Substitutions in a minibinder against a PTS EIIA component

The surface our binder covered was a largely hydrophobic stretch of strand edge, helices and loops on the N-acetylgalactosamine-specific PTS system EIIA component 2 from Enterobacterales. We assessed binding by scoring the interfaces of predicted complexes, so every structure and outcome here was computed rather than measured.

The target, possibly one domain of the protein, was: MLSIILTGHGGFASGMEKAMKQILGEQSQFIAIDFPETSSTALLTSQLEEAIAQLDCEDGIVFLTDLLGGTPFRVASTLAMQNRAVK

The 70-residue starting binder was: SSREEIAQLFKDLAEEIRRERGEAEESVFQVDDDTTVVALDAGGLSGDELAEAFANSEEFRELIRRALRQ

A model of the two together, with the target as the first chain:
Amino acid sequence: MLSIILTGHGGFASGMEKAMKQILGEQSQFIAIDFPETSSTALLTSQLEEAIAQLDCEDGIVFLTDLLGGTPFRVASTLAMQNRAVK
Amino acid sequence: SSREEIAQLFKDLAEEIRRERGEAEESVFQVDDDTTVVALDAGGLSGDELAEAFANSEEFRELIRRALRQ
């Protein structure tokens, strides 16, 4: 099953997750991680690393981010490229 | 599967948002065979505003229902 990680500024990820649960019910292989003003690049990186480790990414992973070039996009892209380099 | 259809729906939405804004930059980035990064660039909406818009969108709800049709 394809894994999906939502992340974005403020409440983007948790809001989208709430909408998805209302429409679709509970979903497996799906994690939402917010990037509020109280967060940091380092914290977000750790949270995304934990999400990747918790998910069974055998069938692949899609990161859904709110803004091109924003911190959530850059962290997700960095982790995606690190995973490719290891393989 | 329904999960892959949901992912494709978000990819298509990201491309449509970018096209509507007249931007030439890509919004879907295939990093390798197993990993994709998508940017949902909604023209200055905050993450909260974007999430609220999707939650209330009848078009988005209908697309999700079609993706889950058994």
């Amino acid at each position: 099953m394809l894994s999906i990680i939502l992340t974005g500024h403020g409440g983007f990820a948790s809001g989208m997750e709430k909408a998805m649960k209302q429409i679709l019910g509970e979903q497996s292989q799906f994690i939402a991680i917010d990037f509020p003003e109280t967060s940091s690049t380092a914290l977000l990186t750790s949270q995304l690393e934990e999400a990747i480790a918790q998910l069974d990414c055998e069938d692949g992973i899609v990161f859904l981010t709110d803004l091109l070039g924003g911190t959530p996009f850059r962290v997700a892209s960095t982790l995606a490229m690190q995973n490719r380099a290891v393989k | 599967s329904s999960r892959e259809e949901i992912a494709q729906l978000f990819k298509d939405l990201a491309e449509e948002i970018r096209r509507e804004r007249g931007e030439a930059e890509e919004s879907v980035f295939q990093v390798d065979d197993d990993t994709t990064v998508v940017a949902l660039d909604a023209g200055g909406l905050s993450g909260d505003e974007l999430a609220e818009a999707f939650a209330n969108s009848e078009e988005f709800r209908e697309l999700i229902r079609r993706a889950l049709r058994q």

In the starting model, the binder's second strand ran alongside target I61 to T65, joined to it by backbone hydrogen bonds. The binder's helices covered target F12, M16, M20, I23 and L24, while its strands lay against target L68, F73, A80 and M81. In each round, a script made one substitution in the best design so far, which I'll call the working design.

1. We began with N56A, in the binder's second helix, where the asparagine had no stable contact with the target. For this variant, binding probably deteriorated. No reliable pose emerged, and the contacts offered no explanation. We kept the starting design.

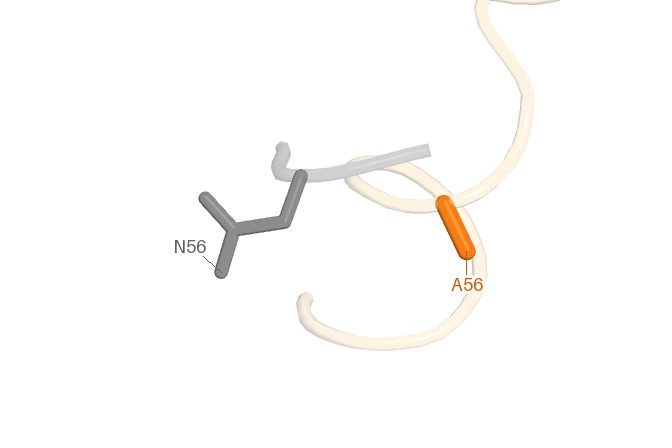
N56A is overlaid on the earlier pose, old side chain gray and new one orange, with no target residue (blue in these close-ups) near enough to draw. Dashes in these pictures mark polar contacts in a single prediction; the description keeps to bonds found in a majority of the models.

2. Next came A7R, in the first helix, where the alanine only grazed target L2, I4 and V62. Predicted affinity went down, and the complex could not be modelled with confidence. A long, charged side chain may have been hard to accommodate among these hydrophobic neighbours, so alanine stayed.

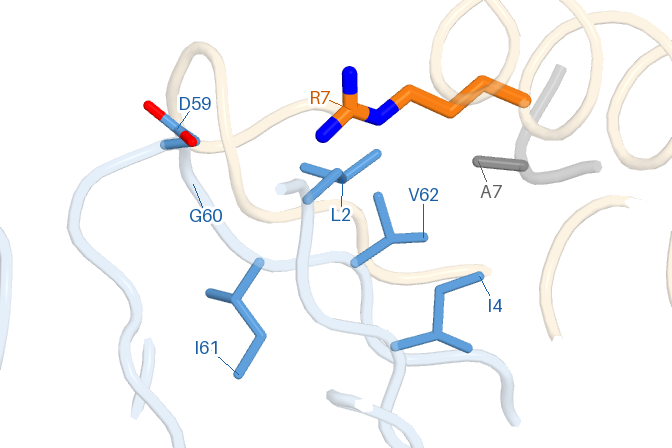
A7R is overlaid on the earlier pose near target L2, I4 and V62.

3. A7S replaced that same alanine, beside target L2, I4 and V62, with a small polar residue. In the prediction, this seemed unfavorable to binding. Again there was no trustworthy pose, and we retained alanine. Size alone could hardly explain both results; more likely the site disliked polar groups, or benefited from alanine's tendency to form helix.

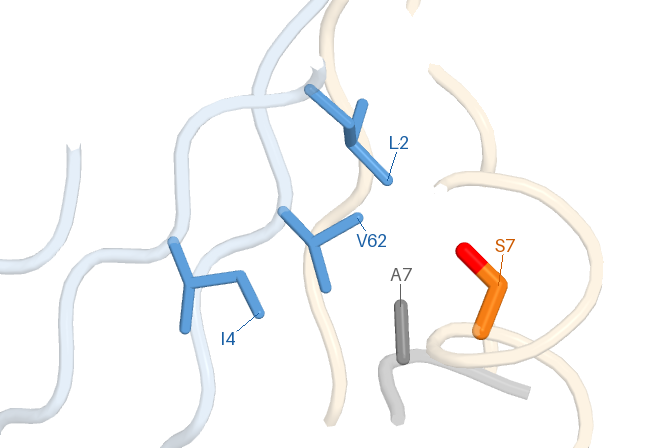
A7S is overlaid on the earlier pose beside target L2, I4 and V62.

4. D34L changed the loop leading into the second strand, where the aspartate shared a backbone hydrogen bond with target I61. The model suggested that affinity remained about where it was. Leucine preserved that bond, which needs no particular side chain, and rested against target G60. The added contact apparently counted for little, and we stayed with aspartate.

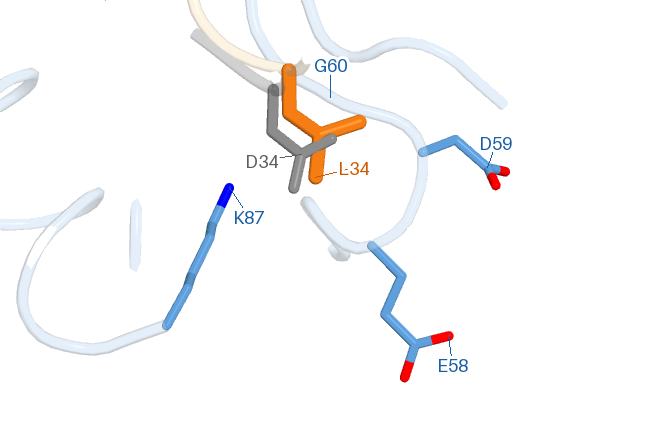
D34L is shown with target E58, D59, G60 and K87.

5. E26R reversed a charge in the loop before the first strand, where the glutamate brushed target L68. Binding probably weakened, and the model could not place this variant reliably. So faint a contact did little to explain the result. The working design kept its glutamate.

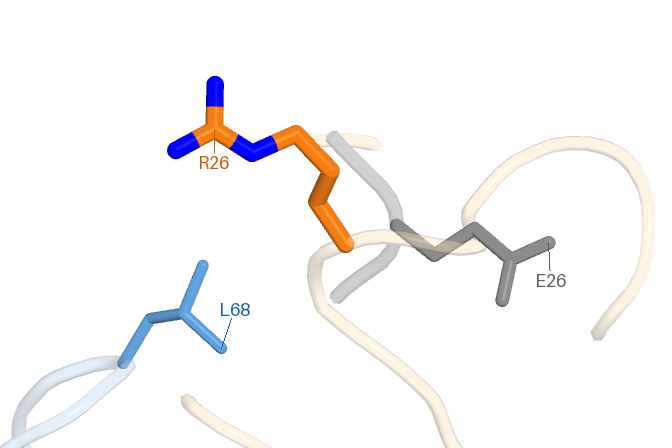
E26R is shown near target L68.

6. With I6N we returned to the first helix, where the isoleucine lay against target M20. The affinity prediction fell, and no dependable pose was found. Putting an amide against methionine presumably sacrificed hydrophobic packing without offering a good hydrogen-bonding partner. We kept isoleucine.

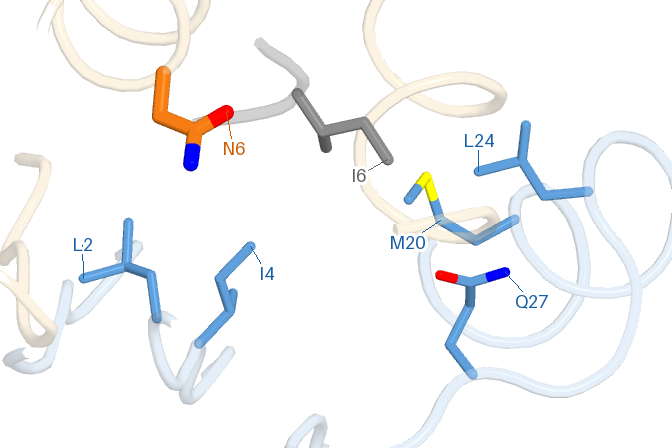
I6N is overlaid on the earlier pose among target L2, I4, M20, L24 and Q27.

7. V38I added a methyl group on the second strand. The valine packed against target L64, and its backbone bonded to target F63 and T65. In the model, this substitution appeared to favor binding. Isoleucine kept those interactions and also reached target V62, while binder D41 gained a hydrogen bond to the backbone of target L68. The larger side chain probably filled spare room while keeping the branched shape that suits a strand. V38I entered the working design.

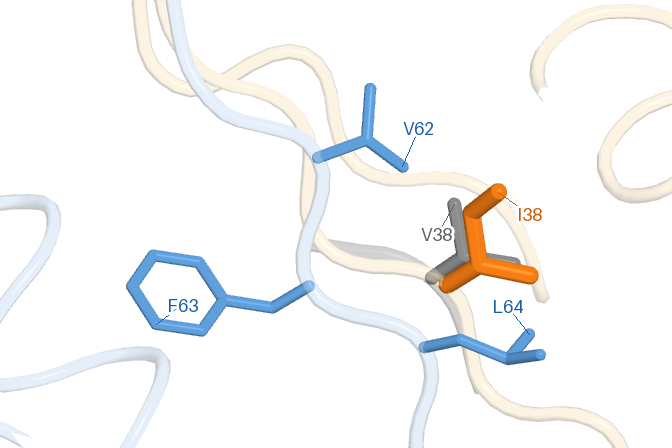
V38I is shown against target V62, F63 and L64.

8. One position along, A39P replaced an alanine that nestled against target L68 and F73. The model suggested much lower affinity than before. Proline still touched both residues, but binder I38 lost a backbone hydrogen bond to target T65, and binder D41 lost its hold on target L67 and L68. Proline's ring restricts the backbone and removes its amide hydrogen, which likely disturbed the end of the paired strand. Alanine remained.

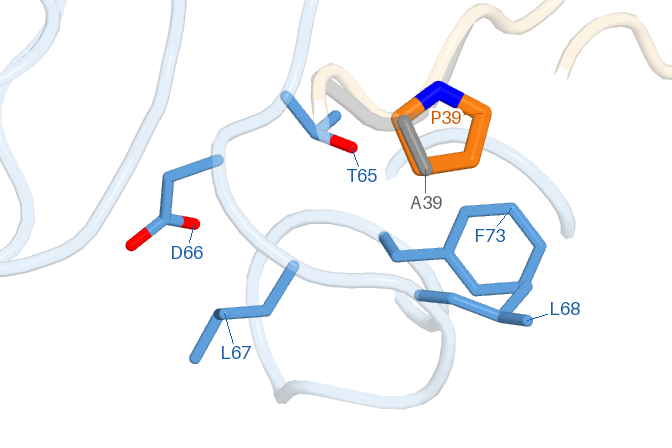
A39P is shown with target T65, D66, L67, L68 and F73.

9. Then came D34W. In the working design, this loop aspartate now had a salt bridge to target K87 as well as its backbone bond to target I61. Binding probably deteriorated sharply, with no credible pose for the variant. Tryptophan could not form the salt bridge, but leucine had been tolerated in the earlier background, so the bulk of the ring may also have mattered. We left aspartate in place.

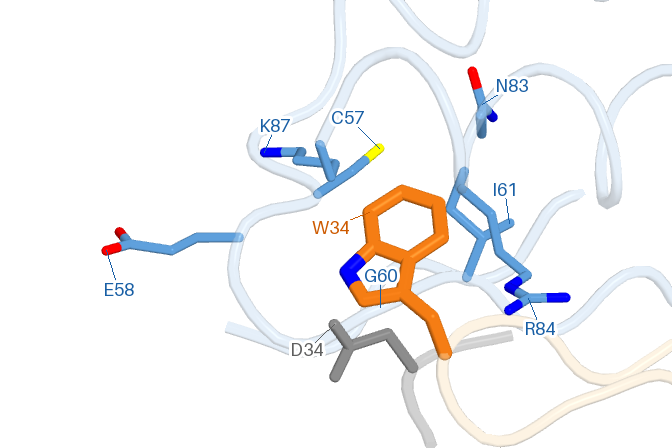
D34W is shown near target E58, G60, I61, R84 and K87.

10. D41E lengthened an acidic side chain in the loop after the second strand. The aspartate touched target L67 and hydrogen-bonded to the backbone of target L68. Computed affinity dropped. Glutamate kept the bond but leaned on target L68 instead of L67. Binder T35 gained contact with target I61, while binder L40 lost a backbone bond to target D66. The extra length may have nudged the loop out of position, and we did not keep it.

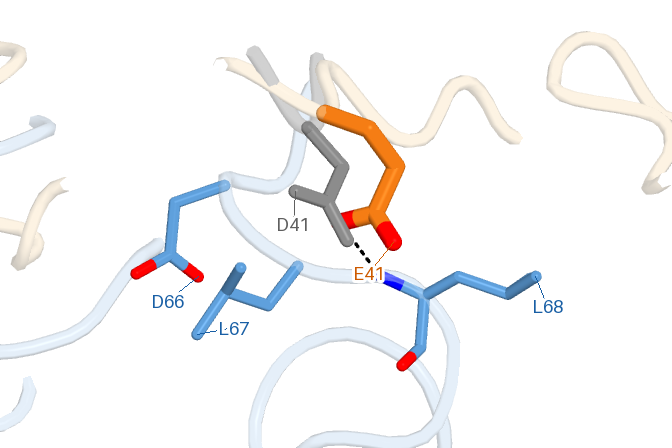
D41E is shown beside target D66, L67 and L68.

11. A51Q altered the second helix, where the alanine sat against target F12 and G15. The prediction made this look detrimental to binding. Glutamine reached target K18 and A19 and hydrogen-bonded to target Q22, but binder L40 and D41 lost contacts with target D66 to L68. The longer side chain probably shifted the binder, so a new hydrogen bond came at the expense of existing ones. The working design was unchanged.

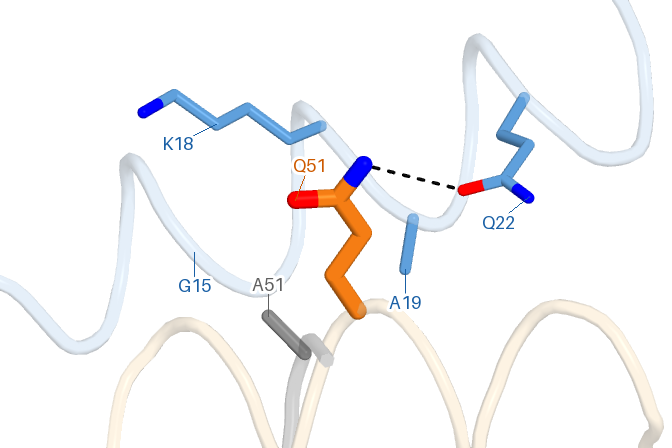
A51Q is shown with target G15, K18, A19 and Q22, the old binder overlaid on the new pose.

12. A39L revisited the strand alanine that faced target L68 and F73. The model put affinity far below that of the working design. Leucine touched the same residues, yet the backbone bond from binder I38 to target T65 was lost, as it had been with proline. Binder R3 also lost bonds to the backbone of target L2 and Q29. This site seemed to need a small residue that let the strand lie close, so alanine stayed.

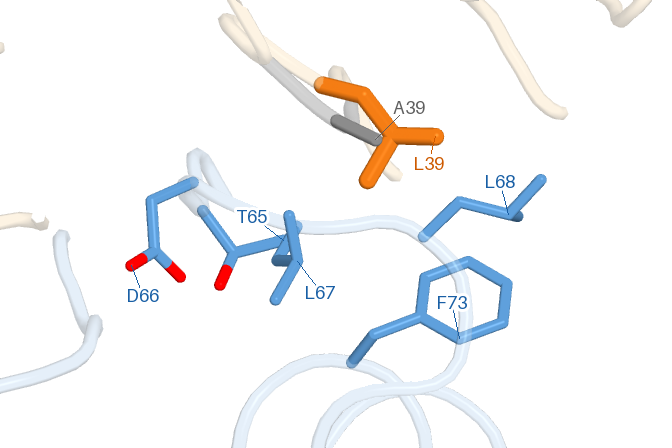
A39L is shown with target T65, D66, L67, L68 and F73.

13. T36Y put an aromatic ring on the second strand, where the threonine made backbone bonds with target I61 and F63. For this variant, binding was expected to decline. Tyrosine preserved the pairing and added packing on target V62, but binder R3 lost its contacts with target I4, Q27 and Q29. The ring may have displaced the first helix. We retained threonine.

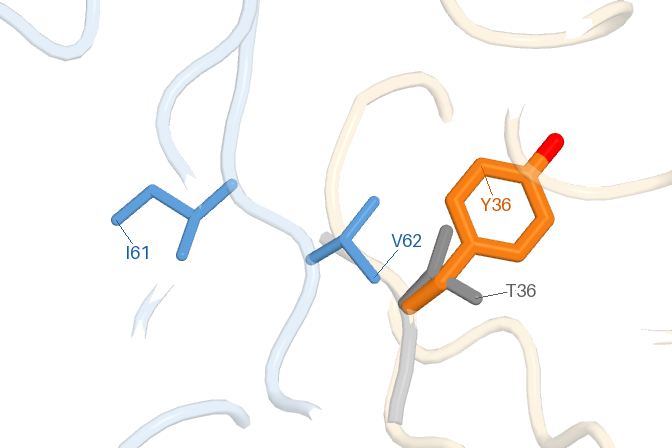
T36Y is shown beside target I61 and V62.

14. F54K replaced a second-helix phenylalanine that rested on target M16. Predicted affinity fell steeply. Lysine made no lasting contact with the target, and binder D41 lost its bond to the backbone of target L68. An aromatic ring suits methionine's nonpolar side chain and may also have supported the binder's own core, jobs for which lysine is poorly suited. Phenylalanine stayed.

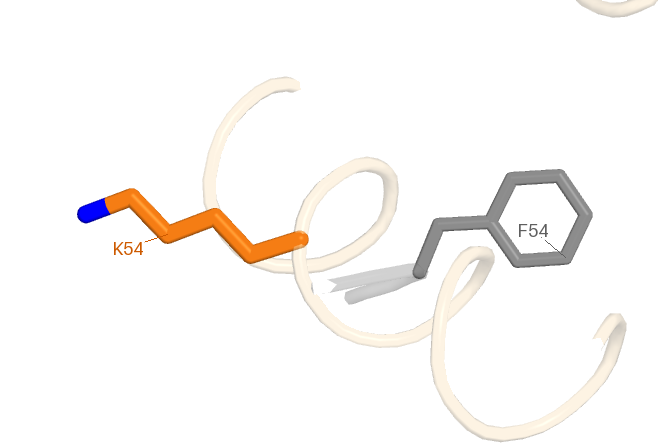
F54K is shown with the old binder overlaid on the new pose, and no target residue near enough to draw.

15. I64L changed the shape of a side chain in the third helix. This isoleucine had touched target I23 and L24 at the start, but had no consistent target contact in the working design. The substitution seemed to help predicted binding. Leucine packed against target M20, I23 and L24, and binder R61 met target I23, although the bonds from binder D34 to target K87 and binder L40 to target D66 disappeared. Branching farther from the backbone probably suited both the helix and this hydrophobic patch. We carried I64L forward alongside V38I.

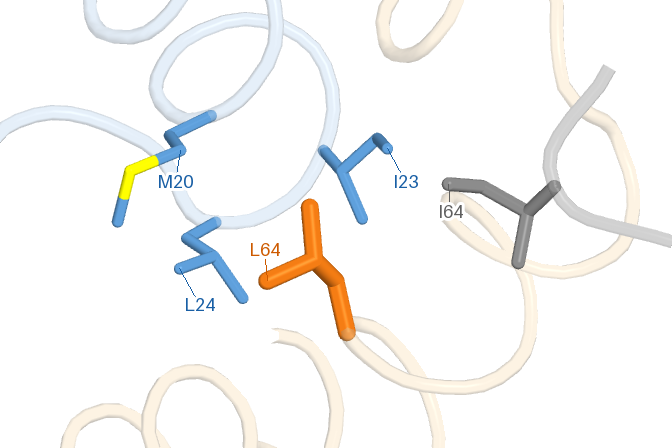
I64L is shown with target M20, I23 and L24, the old binder overlaid on the new pose.

16. A51G removed the methyl group of the second-helix alanine, which now lay against target F12, G15 and M16. The model suggested higher affinity than before. Glycine only skimmed those residues and target G11, but binder F10 gained packing on target I4, binder L40 reached target M16, and the salt bridge from binder D34 to target K87 returned. Binder E4 lost contact with target L2. Taken with the glutamine result, this implied that less bulk let the two proteins settle together more closely. A51G joined the working design.

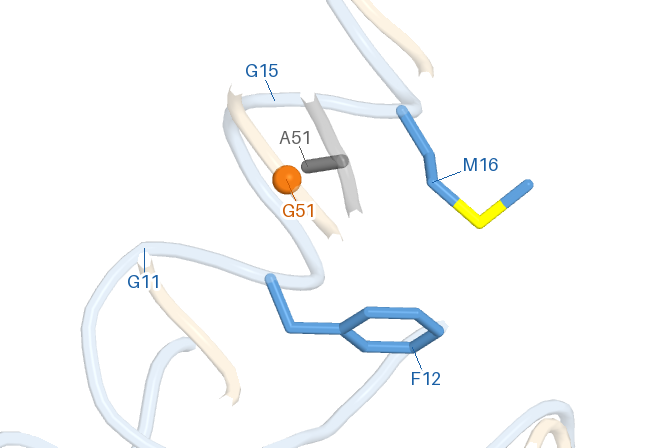
A51G is shown facing target G11, F12, G15 and M16.

The best design overall carried V38I/A51G/I64L. It had a confidently modelled interface, and its predicted binding was far better than that of the start.

Its sequence was: SSREEIAQLFKDLAEEIRRERGEAEESVFQVDDDTTVIALDAGGLSGDELGEAFANSEEFRELLRRALRQ

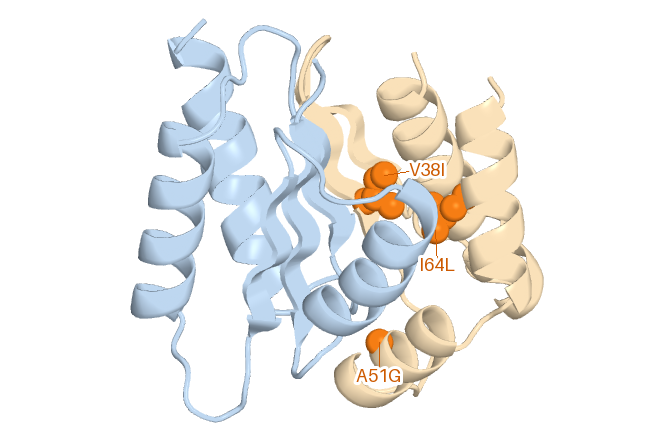
The final complex is shown with the target pale blue, the binder pale orange and the side chains that differ from the start as orange spheres.

So what did this target want from a binder? The predictions favored a closely paired strand along target I61 to T65, with a branched hydrophobic residue at binder 38, threonine over tyrosine at 36, and a small alanine at 39. Just beyond the strand, they preferred the shorter aspartate at binder 41.

Over the target's helices, they favored nonpolar packing: binder F54 on target M16, leucine at binder 64 against target M20 and I23, and isoleucine at binder 6. Alanine was preferred at binder 7, and glycine at binder 51, opposite target G15. Binder R3, F10, F29, V37 and L40 also carried much of the modelled interface, though their side chains were never varied.

The predictions argued against polar residues at binder 6, 7 and 54, proline or bulk at 39, a long side chain at 51 and tryptophan at 34. They also favored leaving binder E26 and N56 alone, for reasons the contacts did not reveal. Above all, they favored modest adjustments of fit, since a new contact from a bigger side chain often came with losses elsewhere.